The target is a ketopantoate reductase C-terminal domain-containing protein from Pseudomonas.

Target sequence: MTQDIAGSQRHPPSNFAKTPIDEMGLPPHLLNELQVQLDKIHTDATHEMLVHDLIYAKGLLRGLEVGKVLPTSQCLNLLELIENAYVNRDAQLRHGTV

Starting binder sequence: SSEEELEEFLEELMREFREIIKEAIEEEAPDMPEEEKENILNKAAEGTEKYFKEKLSQIEEPTEEAKEEIRYFLKGFVKAAKFIVKILVQN

Backbone model:
């Protein structure tokens, strides 16, 4: 979901969109690292920091895919989660929300 | 020149990448014979170094902003090395 971020009108069937990161069956050390990256994106104070943290996370996911740590389908799901976090934080920074 | 600066950046990042892999091997398998450590290093590096060099060779005269973005992307890419080593040591 099923996160209703906009307040009232986004009611798509939510399981189509994404799987919660802690339900993806990731190795614990990798889950930890990805949650650290998401936390950074959620709390970045400037657009420059946010862009850099997004790009870092994309590099991490590409390395995991190339190194065959995760299958491509999981990396795509994680990329969607990272990009959604970026979009949400970017909107917060533009509207003055910390 | 910007070509010279990019080459120096690539060389330093390649050194850093291999050092990170070496550190991960020592952390995961300190008692492993040096020949096996070397084999794991080469396996961990094989796909990632090839991808890394190929990606960077496609860049022509990037802006300073693009160079900085490349730096962050590659730092993330290199971070994956620890997880690659864990799989190779456990398998």
């Amino acid at each position: 979901m099923t996160q209703d971020i906009a307040g009232s009108q986004r009611h798509p069937p939510s399981n189509f969109a994404k799987t919660p990161i802690d339900e993806m069956g990731l190795p614990p050390h990798l889950l930890n690292e990805l949650q650290v990256q998401l936390d950074k994106i959620h709390t970045d104070a400037t657009h420059e920091m946010l862009v850099h943290d997004l790009i870092y996370a994309k590099g991490l996911l590409r390395g995991l895919e190339v190194g065959k740590v995760l299958p491509t389908s999981q990396c795509l799901n994680l990329l969607e989660l990272i990009e959604n976090a970026y979009v949400n934080r970017d909107a917060q920074l533009r509207h003055g929300t910390v | 020149s910007s070509e010279e600066e990019l080459e120096e950046f690539l060389e330093e990042l390649m050194r850093e990448f291999r050092e990170i892999i070496k550190e991960a091997i020592e952390e995961e398998a300190p008692d492993m014979p040096e020949e096996e450590k070397e084999n794991i290093l080469n396996k961990a590096a094989e796909g990632t170094e090839k991808y890394f060099k190929e990606k960077l060779s496609q860049i022509e005269e990037p802006t300073e902003e693009a160079k900085e973005e490349i730096r962050y992307f590659l730092k993330g890419f290199v971070k994956a090395a620890k997880f690659i080593v864990k799989i190779l040591v456990q398998n």

All structures and binding effects described here are computed predictions rather than laboratory measurements.

## Trial 1

Q: The binder's Glu68 grazes target His52, Lys79 salt-bridges to target Glu33 and touches Leu60, and Ile87 meets target Val69. What happens on changing glutamate 68 to histidine, lysine 79 to isoleucine and isoleucine 87 to tryptophan?

A: Predicted binding is weaker, so the starting design remains the baseline. Trp87 keeps its contact, but His68 has no steady partner and Ile79 only brushes target Tyr56 and Leu60. Losing the salt bridge may contribute.

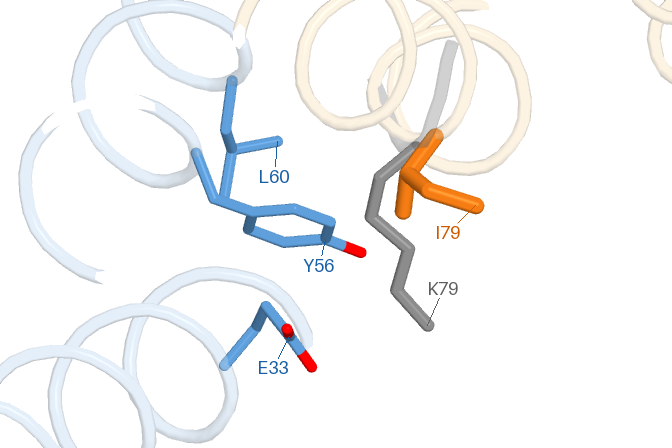
Lysine 79 to isoleucine near target Glu33, Tyr56 and Leu60, with the old side chain gray, the new one orange and target residues blue. Each close-up shows one of several predicted models, with close polar atoms joined by dashes; only those that persist from model to model count as bonds in the text.

## Trial 2

Q: What about tyrosine 72 to phenylalanine, glycine 76 to tyrosine and lysine 79 to serine? Tyr72 rests on target His52 and Ile55, Gly76 skims target Tyr56, Gly59 and Leu60, and Lys79 pairs with target Glu33.

A: The variant underperforms badly in silico, with no reliable placement on the target. Glycine has no side chain, and a ring at 76 may not fit between the helices.

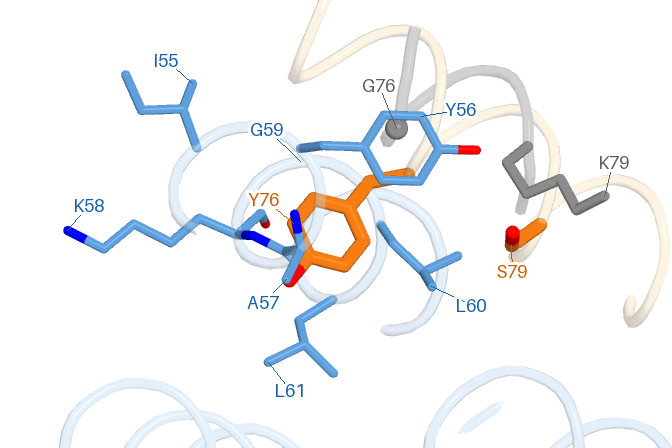
Glycine 76 to tyrosine and lysine 79 to serine, overlaid on the earlier pose beside target Ile55 through Leu61.

## Trial 3

Q: Tyr72 contacts target His52 and Ile55, while Ala81 has no steady partner. How do tyrosine 72 to phenylalanine and alanine 81 to histidine fare?

A: The pair is predicted to improve binding and becomes the baseline. Phe72 retains His52, and His81 reaches target Gly63, though binder Phe83 leaves target Leu64. Histidine may cover surface that alanine cannot reach, but either change could be responsible.

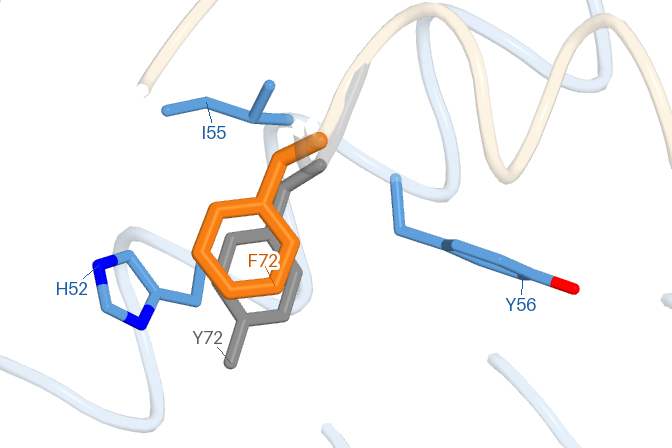
Tyrosine 72 to phenylalanine near target His52, Ile55 and Tyr56.

## Trial 4

Q: Phe77 lies against target Arg62, Gly63 and Val66, with a backbone hydrogen bond to Gly59. Lys79 touches target Glu33 and Leu60, and Phe83 target His29 and Glu33. What follows from phenylalanine 77 to lysine, lysine 79 to methionine and phenylalanine 83 to valine?

A: The modelled interaction gets much weaker. Met79 keeps its partners and Val83 shifts to target Leu30, but Lys77 barely reaches the target. A flexible, charged chain probably covers this largely nonpolar patch poorly.

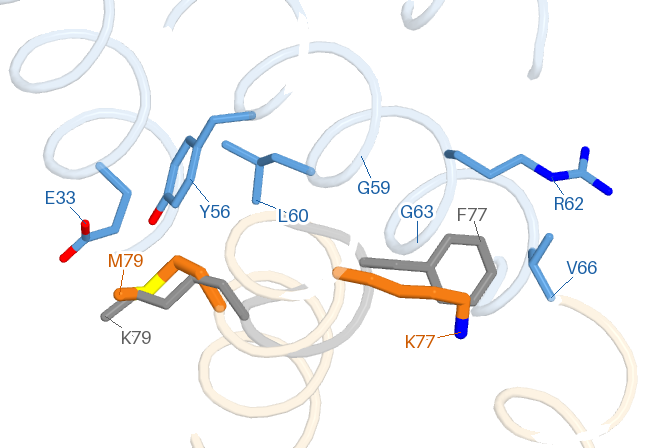
Phenylalanine 77 to lysine and lysine 79 to methionine near target Glu33, Arg62, Gly63 and Val66.

## Trial 5

Q: Ile84 sits on target Gly67 and Val69, Phe77 over target Gly63, and Lys79 by target Glu33. What comes of phenylalanine 77 to glutamine, lysine 79 to phenylalanine and isoleucine 84 to tyrosine?

A: This is expected to be a far weaker binder, and its position on the target is uncertain. A polar amide may be a poor substitute for Phe77, and the new rings could crowd the interface.

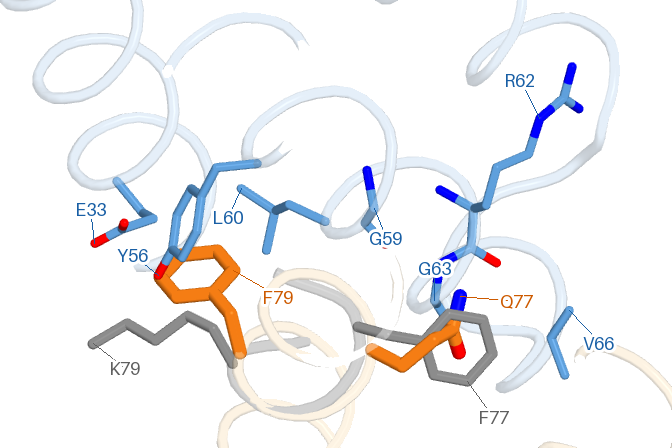
Phenylalanine 77 to glutamine and lysine 79 to phenylalanine, overlaid on the earlier pose near target Glu33, Leu60 and Gly63.

## Trial 6

Q: How does the binder take glutamate 69 to glutamine, lysine 79 to arginine and phenylalanine 83 to proline? Glu69 touches target Ile55, Lys79 target Glu33 and Leu60, and Phe83 target His29 and Glu33.

A: Predicted binding is much weaker, even though Gln69 keeps Ile55 and Arg79 forms a salt bridge with Glu33. Pro83, now against target Leu30, is a likely cause: proline cannot donate the backbone hydrogen bond a helix needs.

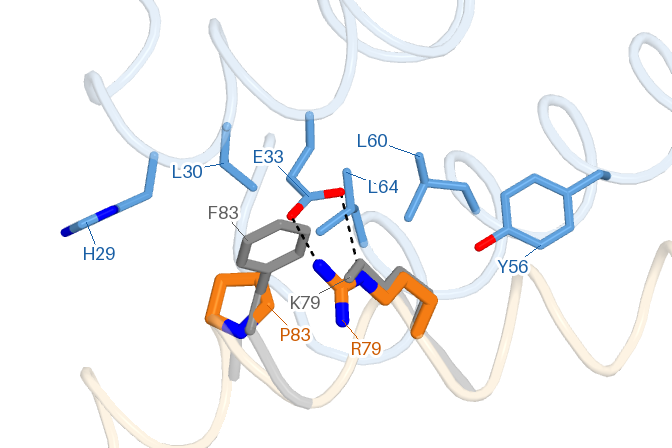
Lysine 79 to arginine and phenylalanine 83 to proline near target His29, Leu30 and Glu33.

## Trial 7

Q: Phe72 touches target His52, and Phe73 spans target Ile55, Lys58, Gly59 and Arg62. What do phenylalanine 72 to asparagine and phenylalanine 73 to arginine do?

A: They are predicted to impair binding severely, leaving no dependable arrangement of the complex. Both rings' packing is removed, and Arg73 may be repelled by the target's Lys58 and Arg62.

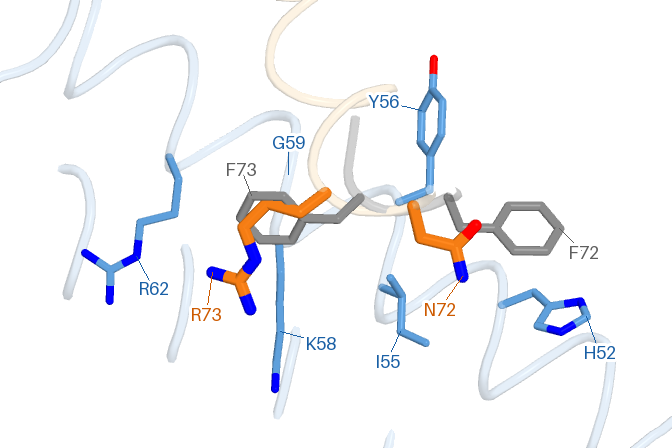
Phenylalanine 72 to asparagine and phenylalanine 73 to arginine, overlaid on the earlier pose near target His52, Lys58 and Arg62.

## Trial 8

Q: What about glutamate 69 to arginine, phenylalanine 77 to lysine and isoleucine 84 to leucine? The old residues contact target Ile55, the patch around Gly63, and Gly67 and Val69, respectively.

A: The design falls far below the baseline in silico and cannot be placed with confidence. As in trial 4, lysine at 77 is suspect, bringing positive charge near target Arg62.

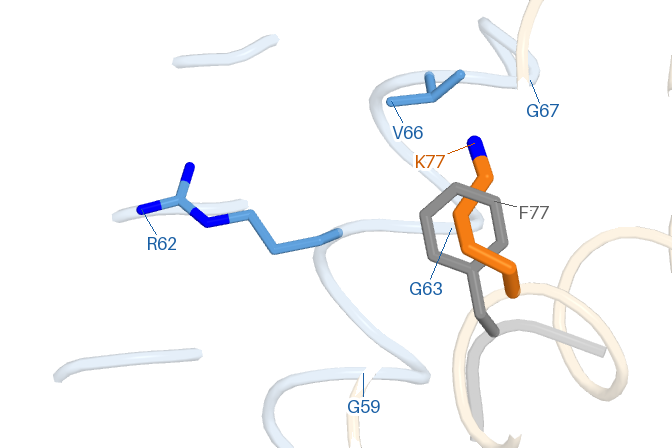
Phenylalanine 77 to lysine, overlaid on the earlier pose near target Arg62, Gly63 and Val66.

## Trial 9

Q: Gly47 grazes target Val66, Phe72 meets target His52, and Phe77 covers target Arg62, Gly63 and Val66. What results from glycine 47 to proline, phenylalanine 72 to tryptophan and phenylalanine 77 to alanine?

A: The modelled interaction gets weaker. Pro47 contacts Val66, and Trp72 hydrogen-bonds to His52 while reaching target Ile55 and Tyr56. However, Ala77 retains only the backbone bond to target Gly59. The lost ring, or helix strain from proline, may outweigh the gains.

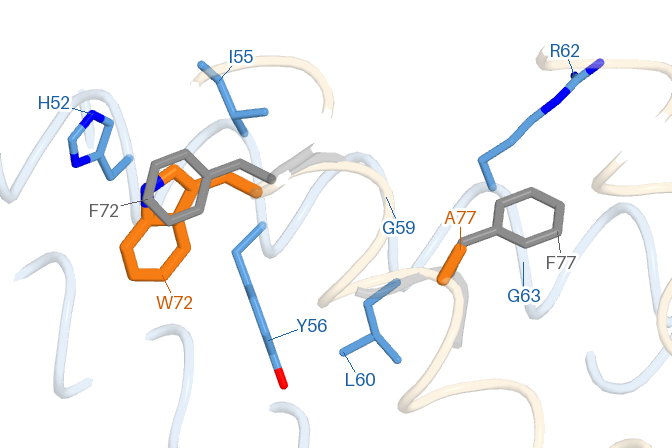
Phenylalanine 72 to tryptophan and phenylalanine 77 to alanine near target His52, Tyr56 and Gly63.

## Trial 10

Q: Glu69 touches target Ile55, and Ala80 nestles among target Leu60, Gly63 and Leu64. How do glutamate 69 to asparagine and alanine 80 to glycine compare?

A: The variant is expected to be a weaker binder. Asn69 keeps Ile55, while Gly80 only brushes its surroundings. Alanine's methyl group probably fills a small hollow and steadies the helix.

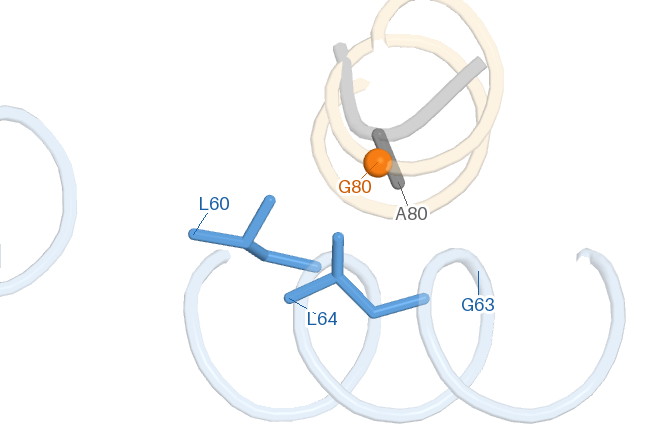
Alanine 80 to glycine near target Leu60, Gly63 and Leu64.

## Trial 11

Q: What happens with tyrosine 51 to histidine, glycine 76 to histidine and glutamine 90 to leucine? Tyr51 leans on target Arg62 and Val66, Gly76 skims target Tyr56, Gly59 and Leu60, and Gln90 has no steady contact.

A: Predicted binding is far weaker, and no trustworthy complex emerges. A ring at 76 again suggests crowding, although replacing Tyr51 could also matter.

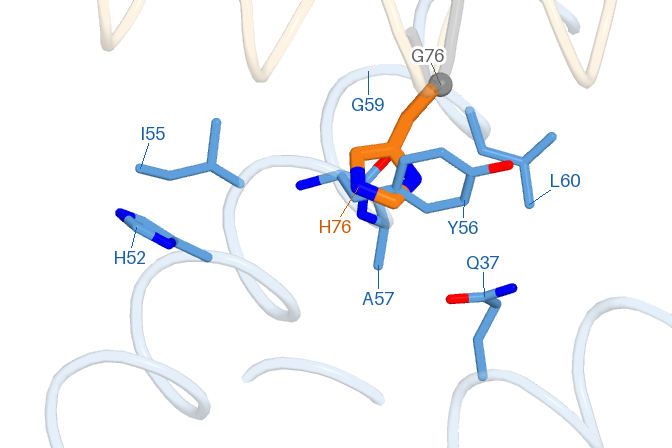
Glycine 76 to histidine, overlaid on the earlier pose near target Tyr56, Gly59 and Leu60.

## Trial 12

Q: Phe77 contacts target Gly59, Arg62, Gly63 and Val66. What does phenylalanine 77 to isoleucine do alone?

A: It is predicted to impair binding. Ile77 touches only Gly59, without the backbone hydrogen bond. Binder Tyr51 also loses Val66, and His81 loses Gly63, as in trials 4, 6 and 9. Being nonpolar is apparently not enough: a broad ring seems to suit the flat surface left by the target's glycines.

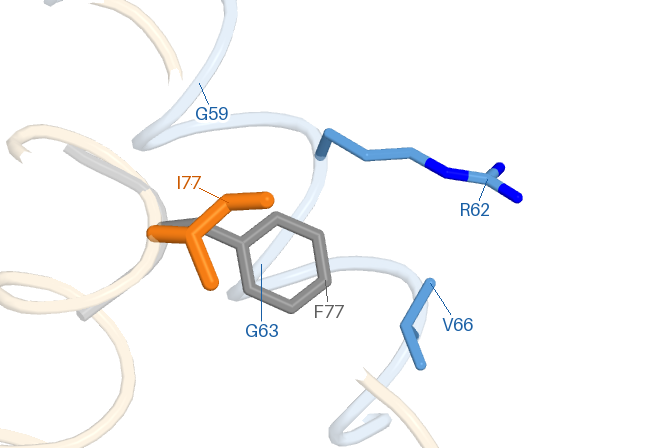
Phenylalanine 77 to isoleucine near target Gly59, Arg62, Gly63 and Val66.

## Trial 13

Q: Phe83 rests against target His29 and Glu33. What does phenylalanine 83 to leucine do alone?

A: It outperforms the baseline in silico and is carried forward. Leu83 keeps Glu33 and gives up His29, so the contacts do not explain the gain. Leucine favors helices and may simply fit more comfortably.

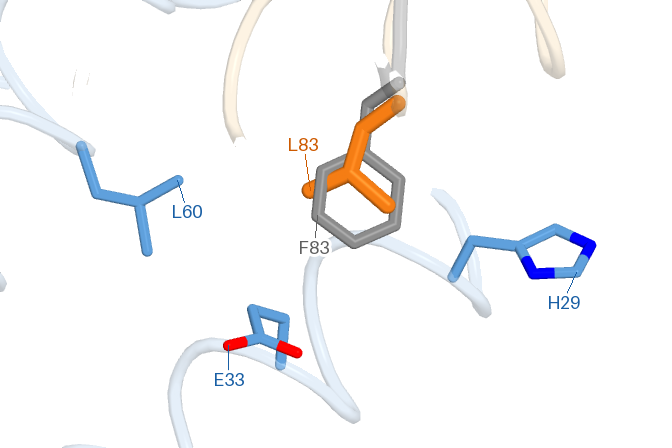
Phenylalanine 83 to leucine near target His29, Glu33 and Leu60.

## Trial 14

Q: Lys75 lies on target Tyr56, Gly76 skims target Gly59, and Phe77 covers the patch around target Gly63. What follows from lysine 75 to tyrosine, glycine 76 to valine and phenylalanine 77 to leucine?

A: The modelled interaction gets much weaker, and the binder's placement is unresolved. Even valine may be too large at 76, and leucine lacks Phe77's flat face.

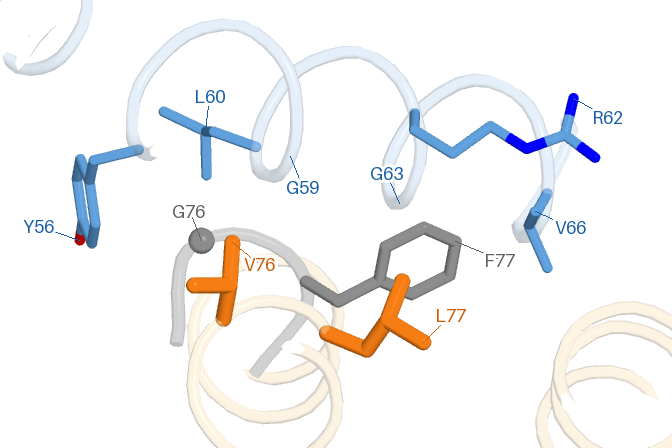
Glycine 76 to valine and phenylalanine 77 to leucine near target Tyr56, Gly59 and Gly63.

## Trial 15

Q: How about phenylalanine 73 to tyrosine and glycine 76 to asparagine? Phe73 spans target Ile55, Lys58, Gly59 and Arg62, while Gly76 lightly touches target Tyr56, Gly59 and Leu60.

A: This is expected to be a much weaker binder. Asn76 presses against Tyr56 and Gly59, but Tyr73 only grazes Ile55, and binder Glu69 and Lys75 lose their partners. The added bulk may wedge the helices apart.

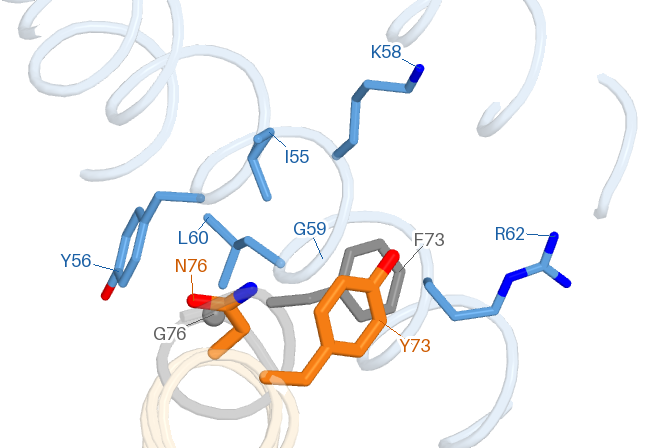
Phenylalanine 73 to tyrosine and glycine 76 to asparagine near target Ile55, Tyr56 and Gly59.

## Trial 16

Q: Gly47 grazes target Val66, Lys75 rests on target Tyr56, and Gly76 skims target Gly59. What comes of glycine 47 to serine, lysine 75 to arginine and glycine 76 to glutamate?

A: The changes are predicted to impair binding sharply. Ser47 hydrogen-bonds to target Arg62 and Glu76 meets Tyr56, but Arg75 loses steady contact. The whole binder shifts, possibly to make room for Glu76, and its Lys43 ends up near the like charge of target Lys68.

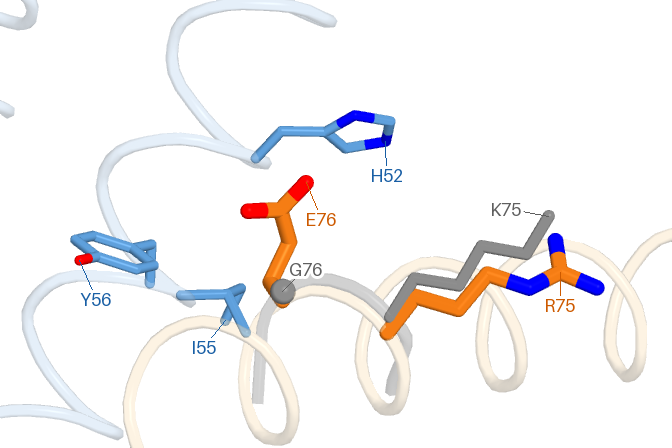
Lysine 75 to arginine and glycine 76 to glutamate near target His52, Ile55 and Tyr56, with the old binder overlaid on the new pose.

## Trial 17

Q: Phe72 contacts target His52 and Ile55, while Ile40 and Leu74 have no steady target partners. What do isoleucine 40 to leucine, phenylalanine 72 to arginine and leucine 74 to phenylalanine do?

A: Predicted binding is stronger, and this becomes the baseline. Arg72 keeps both contacts and adds a hydrogen bond to His52. Binder Lys86 and Ile87 reach target His29 and Leu30, respectively, while Phe73 leaves Ile55. Arginine's long chain and polar tip may suit this spot, though Leu40 and Phe74, still off the interface, could help through the binder's own packing.

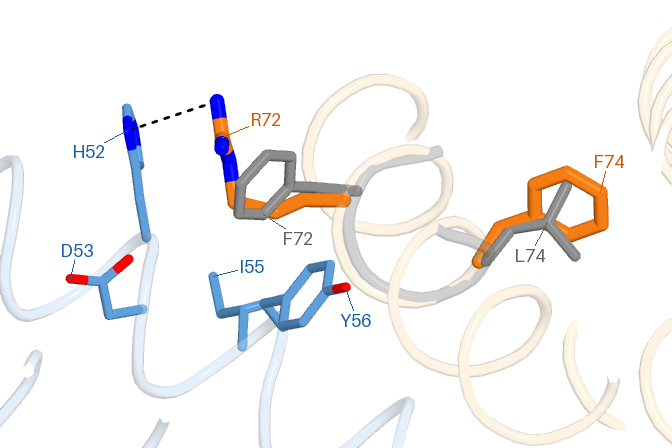
Phenylalanine 72 to arginine and leucine 74 to phenylalanine near target His52, Asp53, Ile55 and Tyr56.

## What the predictions favor

The best design overall comes from trial 17 and carries Leu40, Arg72, Phe74, His81 and Leu83. It far outperforms the starting design in silico, with a confidently modelled interface.

Final sequence: SSEEELEEFLEELMREFREIIKEAIEEEAPDMPEEEKENLLNKAAEGTEKYFKEKLSQIEEPTEEAKEEIRRFFKGFVKAHKLIVKILVQN

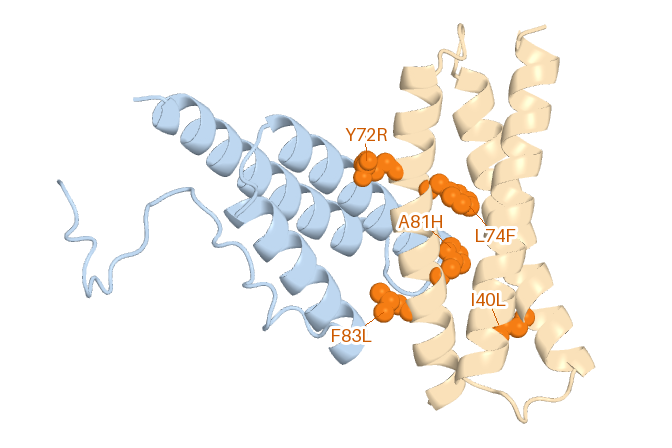
The final complex, with the target pale blue, the binder pale orange and side chains that differ from the start as orange spheres.

The binder's third helix carries most of the interface, supported by Tyr51 against target Arg62 and Val66. At the center, the predictions favor small residues flanked by rings: Gly76 and Ala80 let the helix approach closely, while Phe73 and Phe77 cover the surface around target Gly59 and Gly63. Every variant that enlarges position 76 fares far worse, though always alongside other changes.

At one end, the favored design has Arg72 packing and hydrogen-bonding against target His52, with Lys75 on target Tyr56. Further along, it keeps Lys79 beside target Glu33, His81 on target Gly63, and nonpolar Leu83, Ile84 and Ile87 against target Leu30, Leu64 and Val69. Leucine beats phenylalanine at 83 in a direct comparison.

The predictions argue against bulk at 76, losing the ring at 77, glycine at 80, positive charge near target Arg62, and proline within the helices.